# Sequence variants of a minibinder against a bacterial DUF5659 domain-containing protein

The target, a bacterial DUF5659 domain-containing protein or one domain of it: MTTEYSTKDLGEAGALIVKKQKLIRMDWEGKICWFVFENKEECEKLSSDFFFGELQVNAREFYEAMTHLKHKIFSYERTE

The starting minibinder, 73 residues long: SDAELEALMNTPGGYPLRFMVNLLQQAADDGMDEETLADIFDFFAEYYKADPANEKYYRALRERYEEIIAEMQ

In silico complex, binder last:
Amino acid sequence: MTTEYSTKDLGEAGALIVKKQKLIRMDWEGKICWFVFENKEECEKLSSDFFFGELQVNAREFYEAMTHLKHKIFSYERTE
Amino acid sequence: SDAELEALMNTPGGYPLRFMVNLLQQAADDGMDEETLADIFDFFAEYYKADPANEKYYRALRERYEEIIAEMQ
Repeated sequence: MTTEYSTKDLGEAGALIVKKQKLIRMDWEGKICWFVFENKEECEKLSSDFFFGELQVNAREFYEAMTHLKHKIFSYERTE
Repeated sequence: SDAELEALMNTPGGYPLRFMVNLLQQAADDGMDEETLADIFDFFAEYYKADPANEKYYRALRERYEEIIAEMQ
């Protein structure tokens, strides 16, 4: 079983989605949302590229991913 | 300036700045509207506004964003 990768950074999570990583759940730690992805090794490589400015993503896809993640967060908060 | 922006991008606190600026420029080049670019800018600006030590990075991001918007019109 592959280990999971978690991030609370919405920008990173959006970039991972654009790079076709599978978001498998959201884990809440109080008001902090952790986005959990499968395949930790690939996500760690992409995360490094993201934070060092080496990752390039399509701008429209990123905006859509970011917006979708924000809606998921707001939907959860409204049902809690 | 471009040289000042590049120098900031290579400092420890500035490396996300390259991703942010490149994405904003691509969004403009792809014909996304100003309202959408403003949403993207606001999202990126939150990254730097949380810590006063990052004010120079925020200013650089804002200046580049304003230049990109001016080029669209």

The site on the target is largely hydrophobic. Its helices present Phe50, Phe51, Phe52, Phe62 and Tyr63, along with Leu10, Gly11, Ala59, Arg60 and Met66, while the loop that includes Gly53, Val57 and Asn58 offers polar backbone groups. The binder meets this surface with Tyr15, Arg18, Phe19, Leu23 and Gln26 of helix 2, Met32 of the following loop, and Thr36, Asp39, Ile40, Phe43 and Phe44 of helix 3.

All structures and outcomes described here are computed predictions, untested by experiment. Each variant is made from, and compared with, the parent sequence, meaning the best binder design up to that point.

1. The substitution p.Phe19Leu shortens a helix 2 side chain that rests against target Phe50, Val57 and Phe62. Predicted binding is reduced. Of these three partners, leucine keeps only Phe50, and binder Arg18 and Met32 lose their respective contacts with target Gly53 and Ala59. The phenyl ring probably spans a hydrophobic patch too wide for leucine to cover.

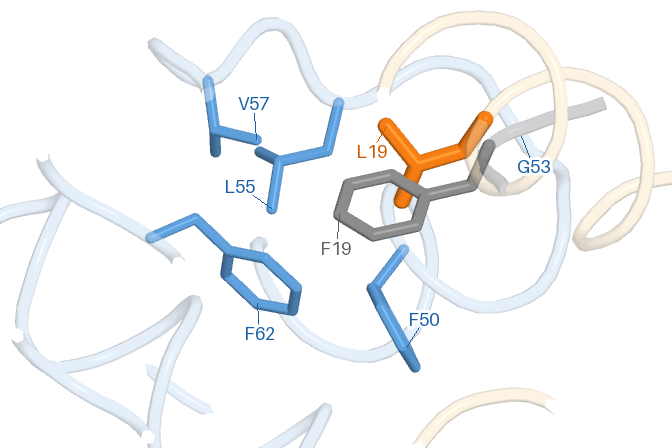
Close-up of p.Phe19Leu, with the old side chain in gray, the new one in orange and target residues, including Phe50, Val57 and Phe62, in blue. Dashes in these pictures mark polar contacts in a single prediction; a bond that most other predictions lack is treated as absent in the text.

2. In p.Tyr15Gln, an amide replaces the helix 2 ring that lies against target Phe51 and Phe52. Predicted binding is essentially unchanged, and the parent sequence is retained. Glutamine only grazes the two phenylalanines, which suggests that aromatic packing from this position contributes little.

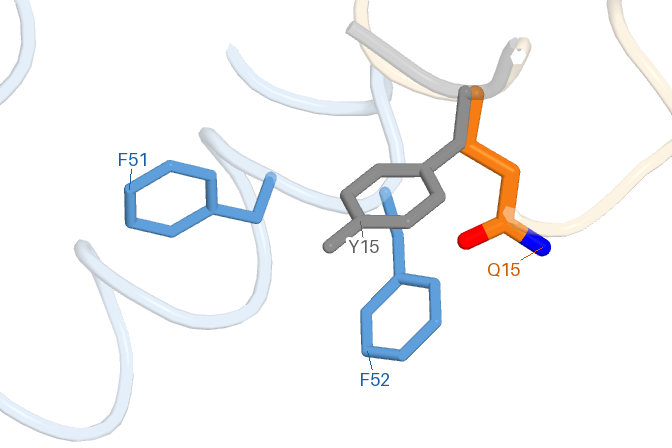
The substitution p.Tyr15Gln beside target Phe51 and Phe52.

3. This variant combines p.Asp30Ala in helix 2, where aspartate just reaches target Asn58, with p.Ile40Leu in helix 3, where isoleucine touches target Tyr63. It comes out ahead in the prediction and becomes the parent sequence. Leu40 contacts both Phe62 and Tyr63 of the target, Ala30 has no lasting partner, and binder Tyr15 loses target Phe51. Leucine branches farther from the backbone than isoleucine and may fit the aromatic pair better, although neither substitution is tested alone.

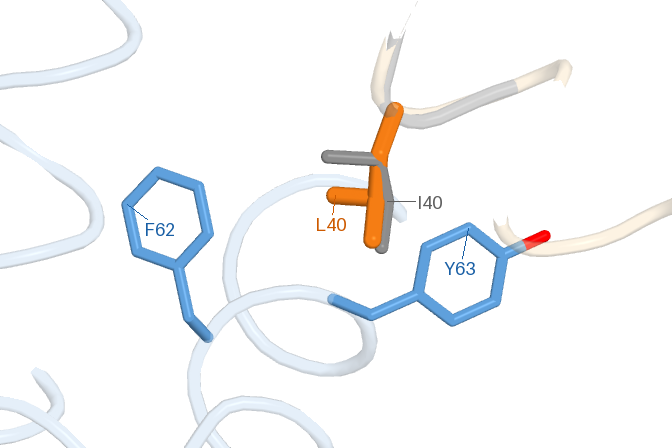
The substitution p.Ile40Leu with target Phe62 and Tyr63.

4. Three substitutions are made together: p.Met32Tyr, p.Leu40Val and p.Phe43Trp. In the parent sequence, Met32 lies on target Ala59, Arg60 and Tyr63, Leu40 on target Phe62 and Tyr63, and Phe43 on target Leu10, Gly11 and Met66. The combination is computed to be strongly unfavorable. The binder cannot be placed reliably, so its new contacts are unknown. Two enlarged side chains and one shortened one may spoil the match between the surfaces.

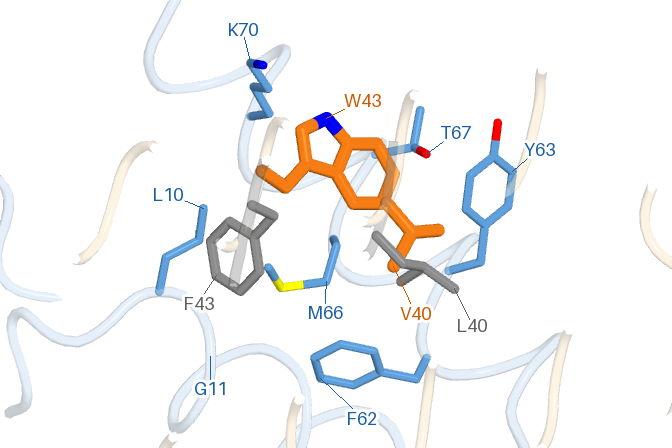
The substitutions p.Phe43Trp and p.Leu40Val among target residues including Leu10, Gly11, Phe62, Tyr63 and Met66.

5. The substitution p.Gln26Phe changes a helix 2 residue that hydrogen-bonds to the backbone of target Val57 and Ala59 and fits against Asn58 and Ala59. Predicted affinity is much lower, and no dependable arrangement of the complex emerges. A phenyl ring cannot replace the amide's hydrogen bonds, and its bulk probably crowds the target backbone as well.

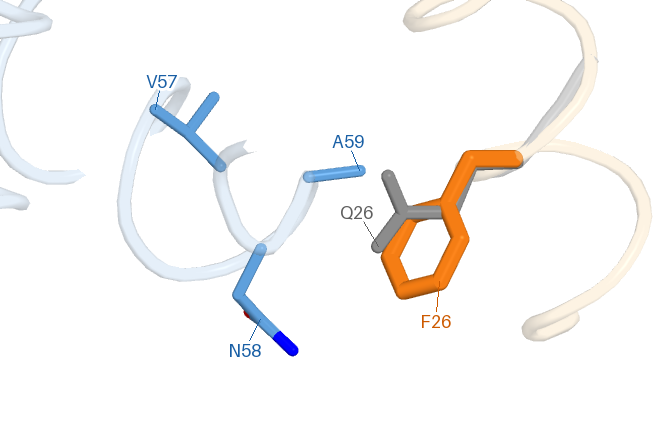
The p.Gln26Phe variant laid onto the parent pose, with target Val57, Asn58 and Ala59.

6. Here p.Phe19Tyr adds a hydroxyl to the ring that contacts target Phe50, Val57 and Phe62, while p.Met32Gln makes the loop residue on target Ala59, Arg60 and Tyr63 polar. The variant comes out behind in the prediction. The binder shifts: Tyr19 now meets target Gly11, Phe50 and Phe51, and Gln32 only brushes target Asn58, Ala59 and Arg60. Binder Asn22 gains a hydrogen bond to the backbone of target Gly53, but this apparently does not repay the disturbed hydrophobic packing. Either substitution could be responsible.

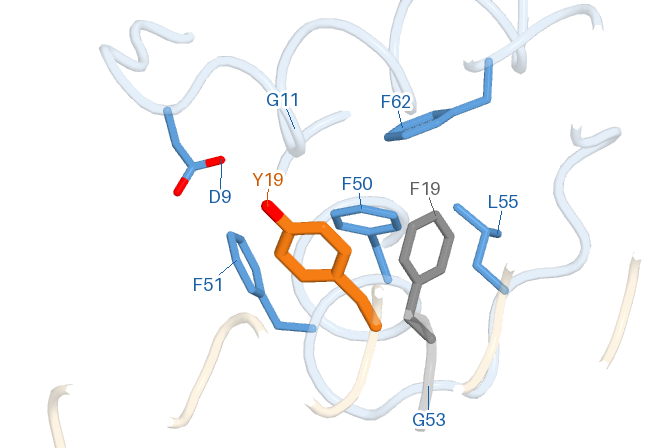
The substitution p.Phe19Tyr with target residues including Gly11, Phe50, Phe51 and Phe62.

7. The same two positions, with the same original partners, receive p.Phe19Trp and p.Met32Gln. They are joined by p.Asp39Met in helix 3, where aspartate touches and hydrogen-bonds to target Tyr63. Predicted binding is greatly reduced. The binder again moves, and Trp19 covers target Gly11, Phe50, Phe51 and Phe62 but not Val57. Gln32 retains only target Ala59, and Met39 touches target Tyr63 without the hydrogen bond. Displacement by the large indole and loss of the polar interaction are both plausible costs.

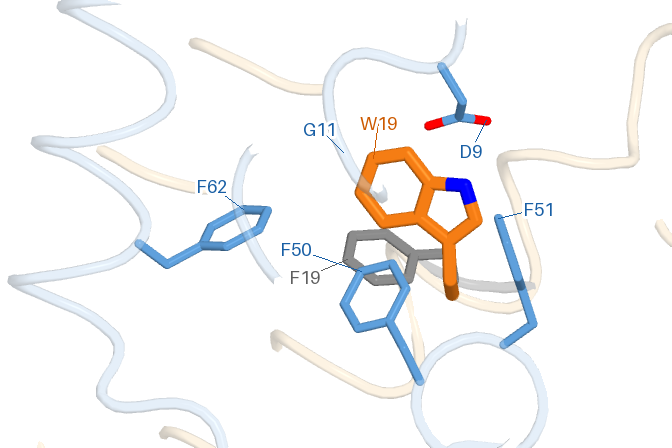
The substitution p.Phe19Trp, with the parent binder laid onto the new pose, near target Gly11, Phe50, Phe51 and Phe62.

8. This variant carries p.Leu23Val, p.Ala30Asp and p.Thr36Ile. In helix 2, Leu23 contacts target Ala59 and Phe62 and Ala30 has no regular partner; in helix 3, Thr36 contacts target Tyr63. Predicted affinity is higher, and all three substitutions pass into the parent sequence. Val23 keeps only target Ala59, the restored Asp30 makes no persistent contact, and target Tyr63 stays against Ile36 while losing binder Met32. A fully nonpolar neighbor may suit the tyrosine ring better than threonine does, but the contacts alone do not explain the gain.

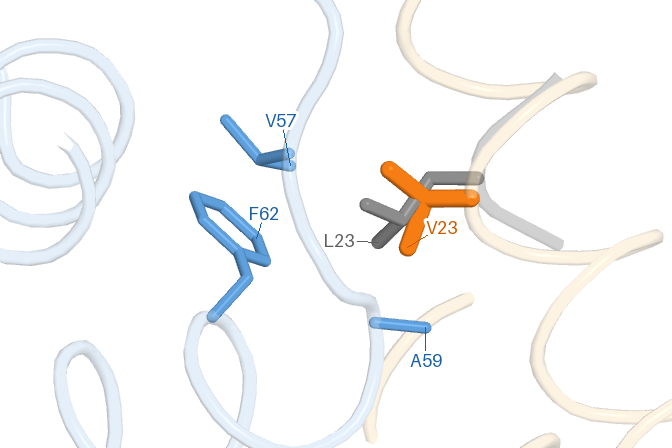
The substitution p.Leu23Val with target Val57, Ala59 and Phe62.

9. The substitution p.Gln26Ala trims the side chain bonded to the backbone of target Val57 and Ala59, and p.Leu40Ile restores the starting residue at the position touching target Phe62 and Tyr63. The pair is expected to hurt binding severely. Ala26 scarcely reaches target Ala59 and Ile40 loses target Phe62, although binder Phe43 picks up target Lys70. Together with variant 5, this suggests that the glutamine's hydrogen bonds matter, though position 40 may share the cost.

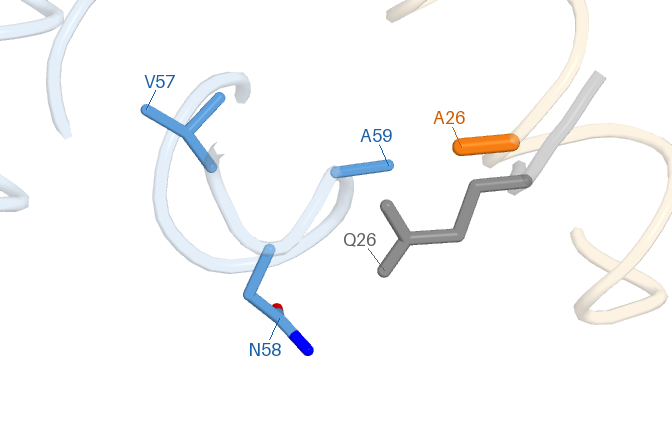
The substitution p.Gln26Ala beside target Val57, Asn58 and Ala59.

10. With p.Met32Lys, a positive charge enters the loop position that rests on target Ala59 and Arg60, and with p.Leu40Tyr a ring replaces the leucine on target Phe62 and Tyr63. The variant falls far behind in the prediction, and its position on the target is uncertain. Lysine may be repelled by the arginine, and tyrosine may be too large for the space that leucine fills.

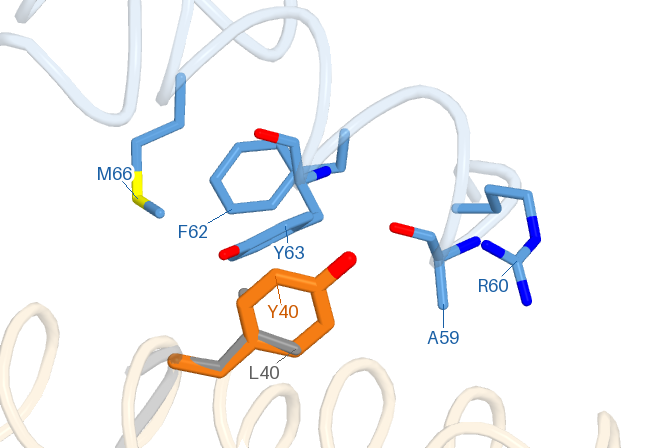
The substitution p.Leu40Tyr, with the variant laid onto the parent pose, near target Ala59, Arg60, Phe62, Tyr63 and Met66.

11. The substitution p.Leu40Tyr, at the contact with target Phe62 and Tyr63, is now paired with p.Phe19Arg, at the contact with target Phe50, Val57 and Phe62. Predicted affinity is far lower. The modelled complex is too uncertain for contacts to be read. Burying arginine's charge among hydrophobic residues is likely to be costly, but the tyrosine, shared with variant 10, could also account for the loss.

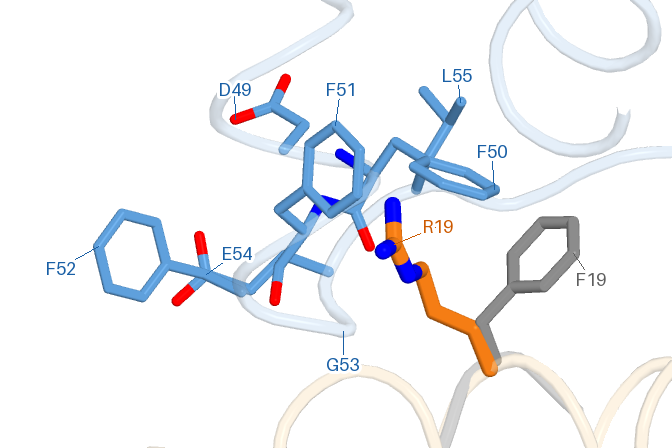
The substitution p.Phe19Arg, with the variant laid onto the parent pose, beside target residues Asp49 through Leu55.

12. This variant brings together p.Tyr15Arg, p.Met32Asp and p.Phe43Pro. Tyr15 touches target Phe52, Met32 touches target Ala59 and Arg60, and Phe43 covers target Leu10, Gly11 and Met66. The set is computed to be highly unfavorable. Arg15 still meets target Phe52 and Asp32 forms a salt bridge with target Arg60, but Pro43 reaches only target Met66. Proline also lacks the backbone NH needed for regular helical hydrogen bonding, so lost packing and strain in helix 3 may outweigh the new charge pair.

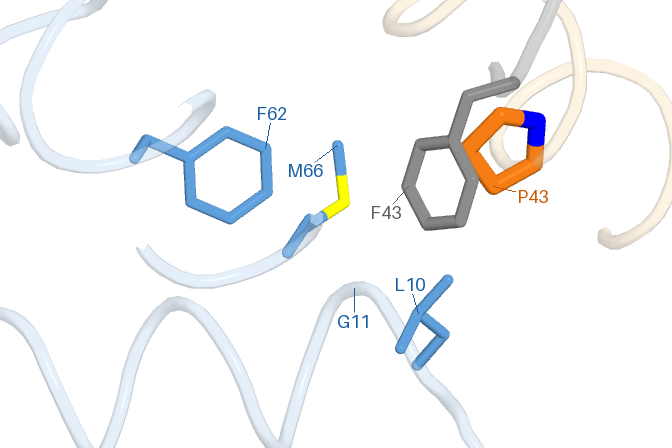
The substitution p.Phe43Pro with target Leu10, Gly11, Phe62 and Met66.

13. The substitutions p.Phe19Gln and p.Leu40Gly alter two residues that share target Phe62, the first also touching Phe50 and Val57 and the second Tyr63. Predicted binding is sharply reduced, with no trustworthy placement of the binder. The likely cause is the removal of hydrophobic surface from the middle of the interface, and the flexible glycine may also loosen helix 3.

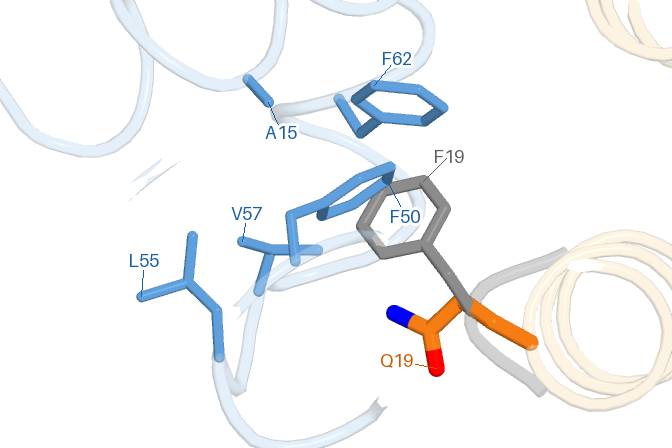
The substitution p.Phe19Gln among target Ala15, Phe50, Leu55, Val57 and Phe62.

14. The single substitution p.Pro16Leu changes a residue early in helix 2 that makes only glancing contact with target Phe51. Predicted binding is greatly improved, and the variant becomes the parent sequence. Leu16 lies against both Phe50 and Phe51 of the target. In helix 3, binder Tyr47 also begins to touch and hydrogen-bond to target Asp9. The longer nonpolar side chain probably buries more of the two rings, and replacing proline may let the helices settle more closely onto the site.

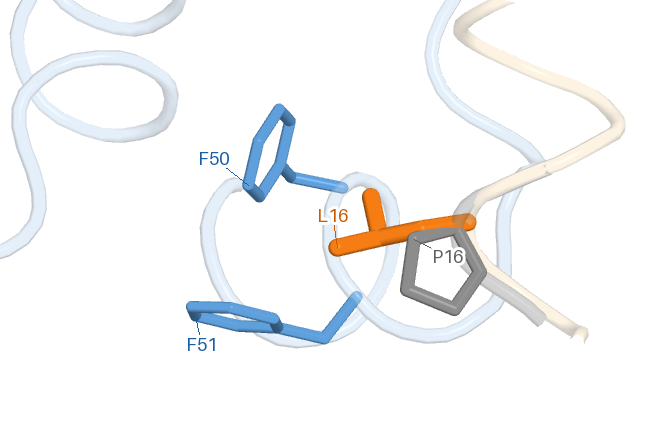
The substitution p.Pro16Leu beside target Phe50 and Phe51.

15. Helix 3 receives p.Ile36Tyr, p.Phe43Gln and p.Tyr47Lys. Their target partners in the parent complex are Tyr63 for Ile36; Leu10, Gly11 and Met66 for Phe43; and Asp9 for Tyr47. The variant comes out far behind in the prediction. Tyr36 stays on target Tyr63 and Lys47 forms a salt bridge with target Asp9, but Gln43 keeps only target Met66. As in variant 12, a new charge pair seems unable to offset the missing ring at position 43, though the other substitutions may carry costs of their own.

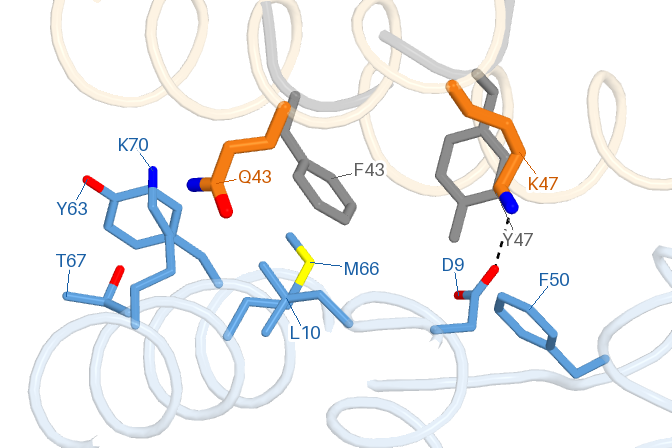
The substitutions p.Phe43Gln and p.Tyr47Lys with target residues including Asp9, Leu10, Tyr63 and Met66.

16. In p.Tyr15Ile, an aliphatic side chain replaces the ring that contacts target Phe52. Predicted affinity is much lower. Isoleucine touches the same residue, so the contacts do not explain the result. Since glutamine is tolerated in variant 2, isoleucine's branching next to the backbone may fit this part of the helix poorly. However, the two variants have different parent sequences, including at neighboring position 16.

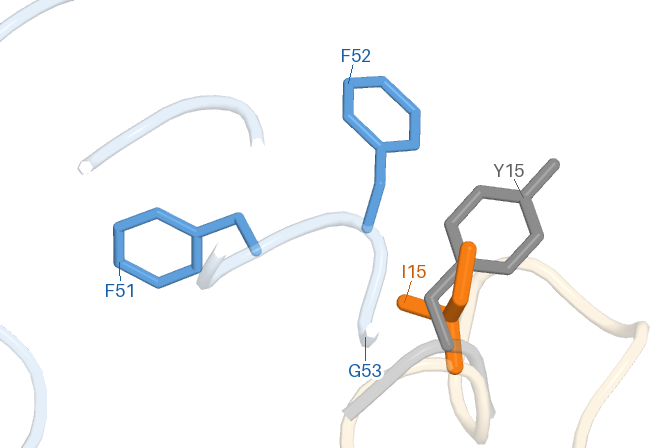
The substitution p.Tyr15Ile with target Phe51, Phe52 and Gly53.

17. Here p.Phe19Trp enlarges the ring on target Phe50, Val57 and Phe62, and p.Tyr47Asn shortens the residue hydrogen-bonded to target Asp9. Together they are expected to hurt binding badly. Trp19 keeps all three partners and adds target Gly53 and a hydrogen bond to the backbone of target Leu55, whereas Asn47 has no sustained contact. The lost aspartate interaction, a strained fit of the indole, or both may be responsible. Extra contacts at one position do not guarantee a better design.

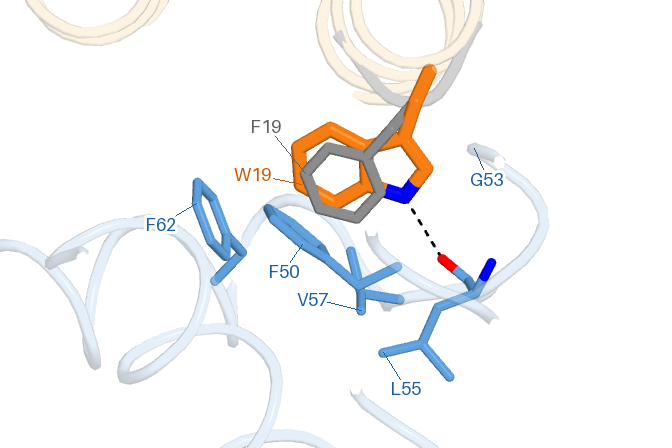
The substitution p.Phe19Trp among target Phe50, Gly53, Leu55, Val57 and Phe62.

18. The substitution p.Ala27Leu extends a helix 2 residue that lightly brushes target Ala59. The variant comes out about level in the prediction and is not carried forward. Leu27 now rests on target Ala59, and binder Asp39 gains a salt bridge with target Lys70. Meanwhile, binder Gln26 loses target Asn58 and binder Met32 loses target Ala59, so the gains and losses appear to cancel.

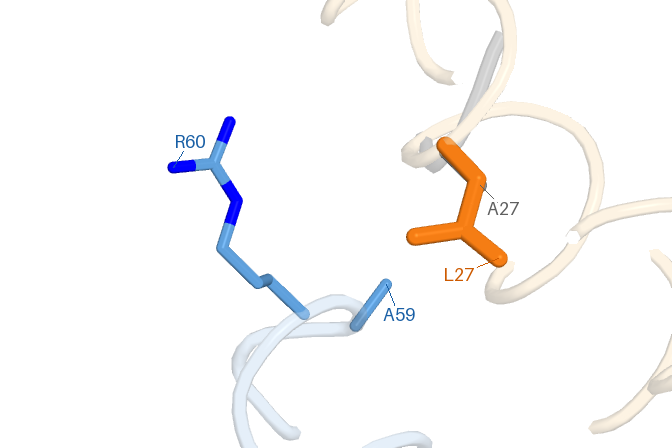
The substitution p.Ala27Leu beside target Ala59 and Arg60.

The best design overall is variant 14: SDAELEALMNTPGGYLLRFMVNVLQQAADDGMDEEILADLFDFFAEYYKADPANEKYYRALRERYEEIIAEMQ

It differs from the start by p.Pro16Leu, p.Leu23Val, p.Thr36Ile and p.Ile40Leu. It comes out far ahead of the starting sequence in the prediction, and its interface is modelled with confidence.

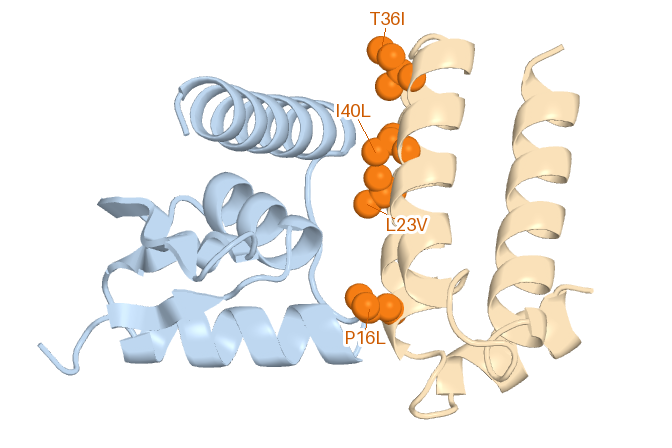
The whole final complex, with the target in pale blue, the binder in pale orange and the side chains that differ from the start as orange spheres.

Against this target, the predictions favor a binder that covers the aromatic surface with nonpolar side chains of closely matched size. From helix 2, Leu16 covers target Phe50 and Phe51, and Phe19 spans target Phe50, Val57 and Phe62. From helix 3, Leu40 meets target Phe62 and Tyr63, and Phe43 covers target Leu10, Gly11 and Met66. Single substitutions support the choices at positions 16 and 19, whereas those at 40 and 43 rest on combined changes. The same caution applies to binder Val23, Met32 and Ile36, which supply nonpolar packing around target Ala59, Arg60 and Tyr63.

The favored polar interactions are hydrogen bonds, above all those from binder Gln26 to the backbone of target Val57 and Ala59. The bonds from binder Tyr47 to target Asp9 and from binder Asp39 to target Tyr63 also appear worth keeping, although neither residue is changed alone. Binder position 15 accepts tyrosine or, in the starting sequence, glutamine, and added bulk at 27 brings no predicted gain. The predictions argue against isoleucine at 15, leucine at 19 and phenylalanine at 26. They also disfavor combinations that put a polar or larger residue at 19, replace Met32 or Leu40, or give up the ring at 43, even where a new salt bridge forms.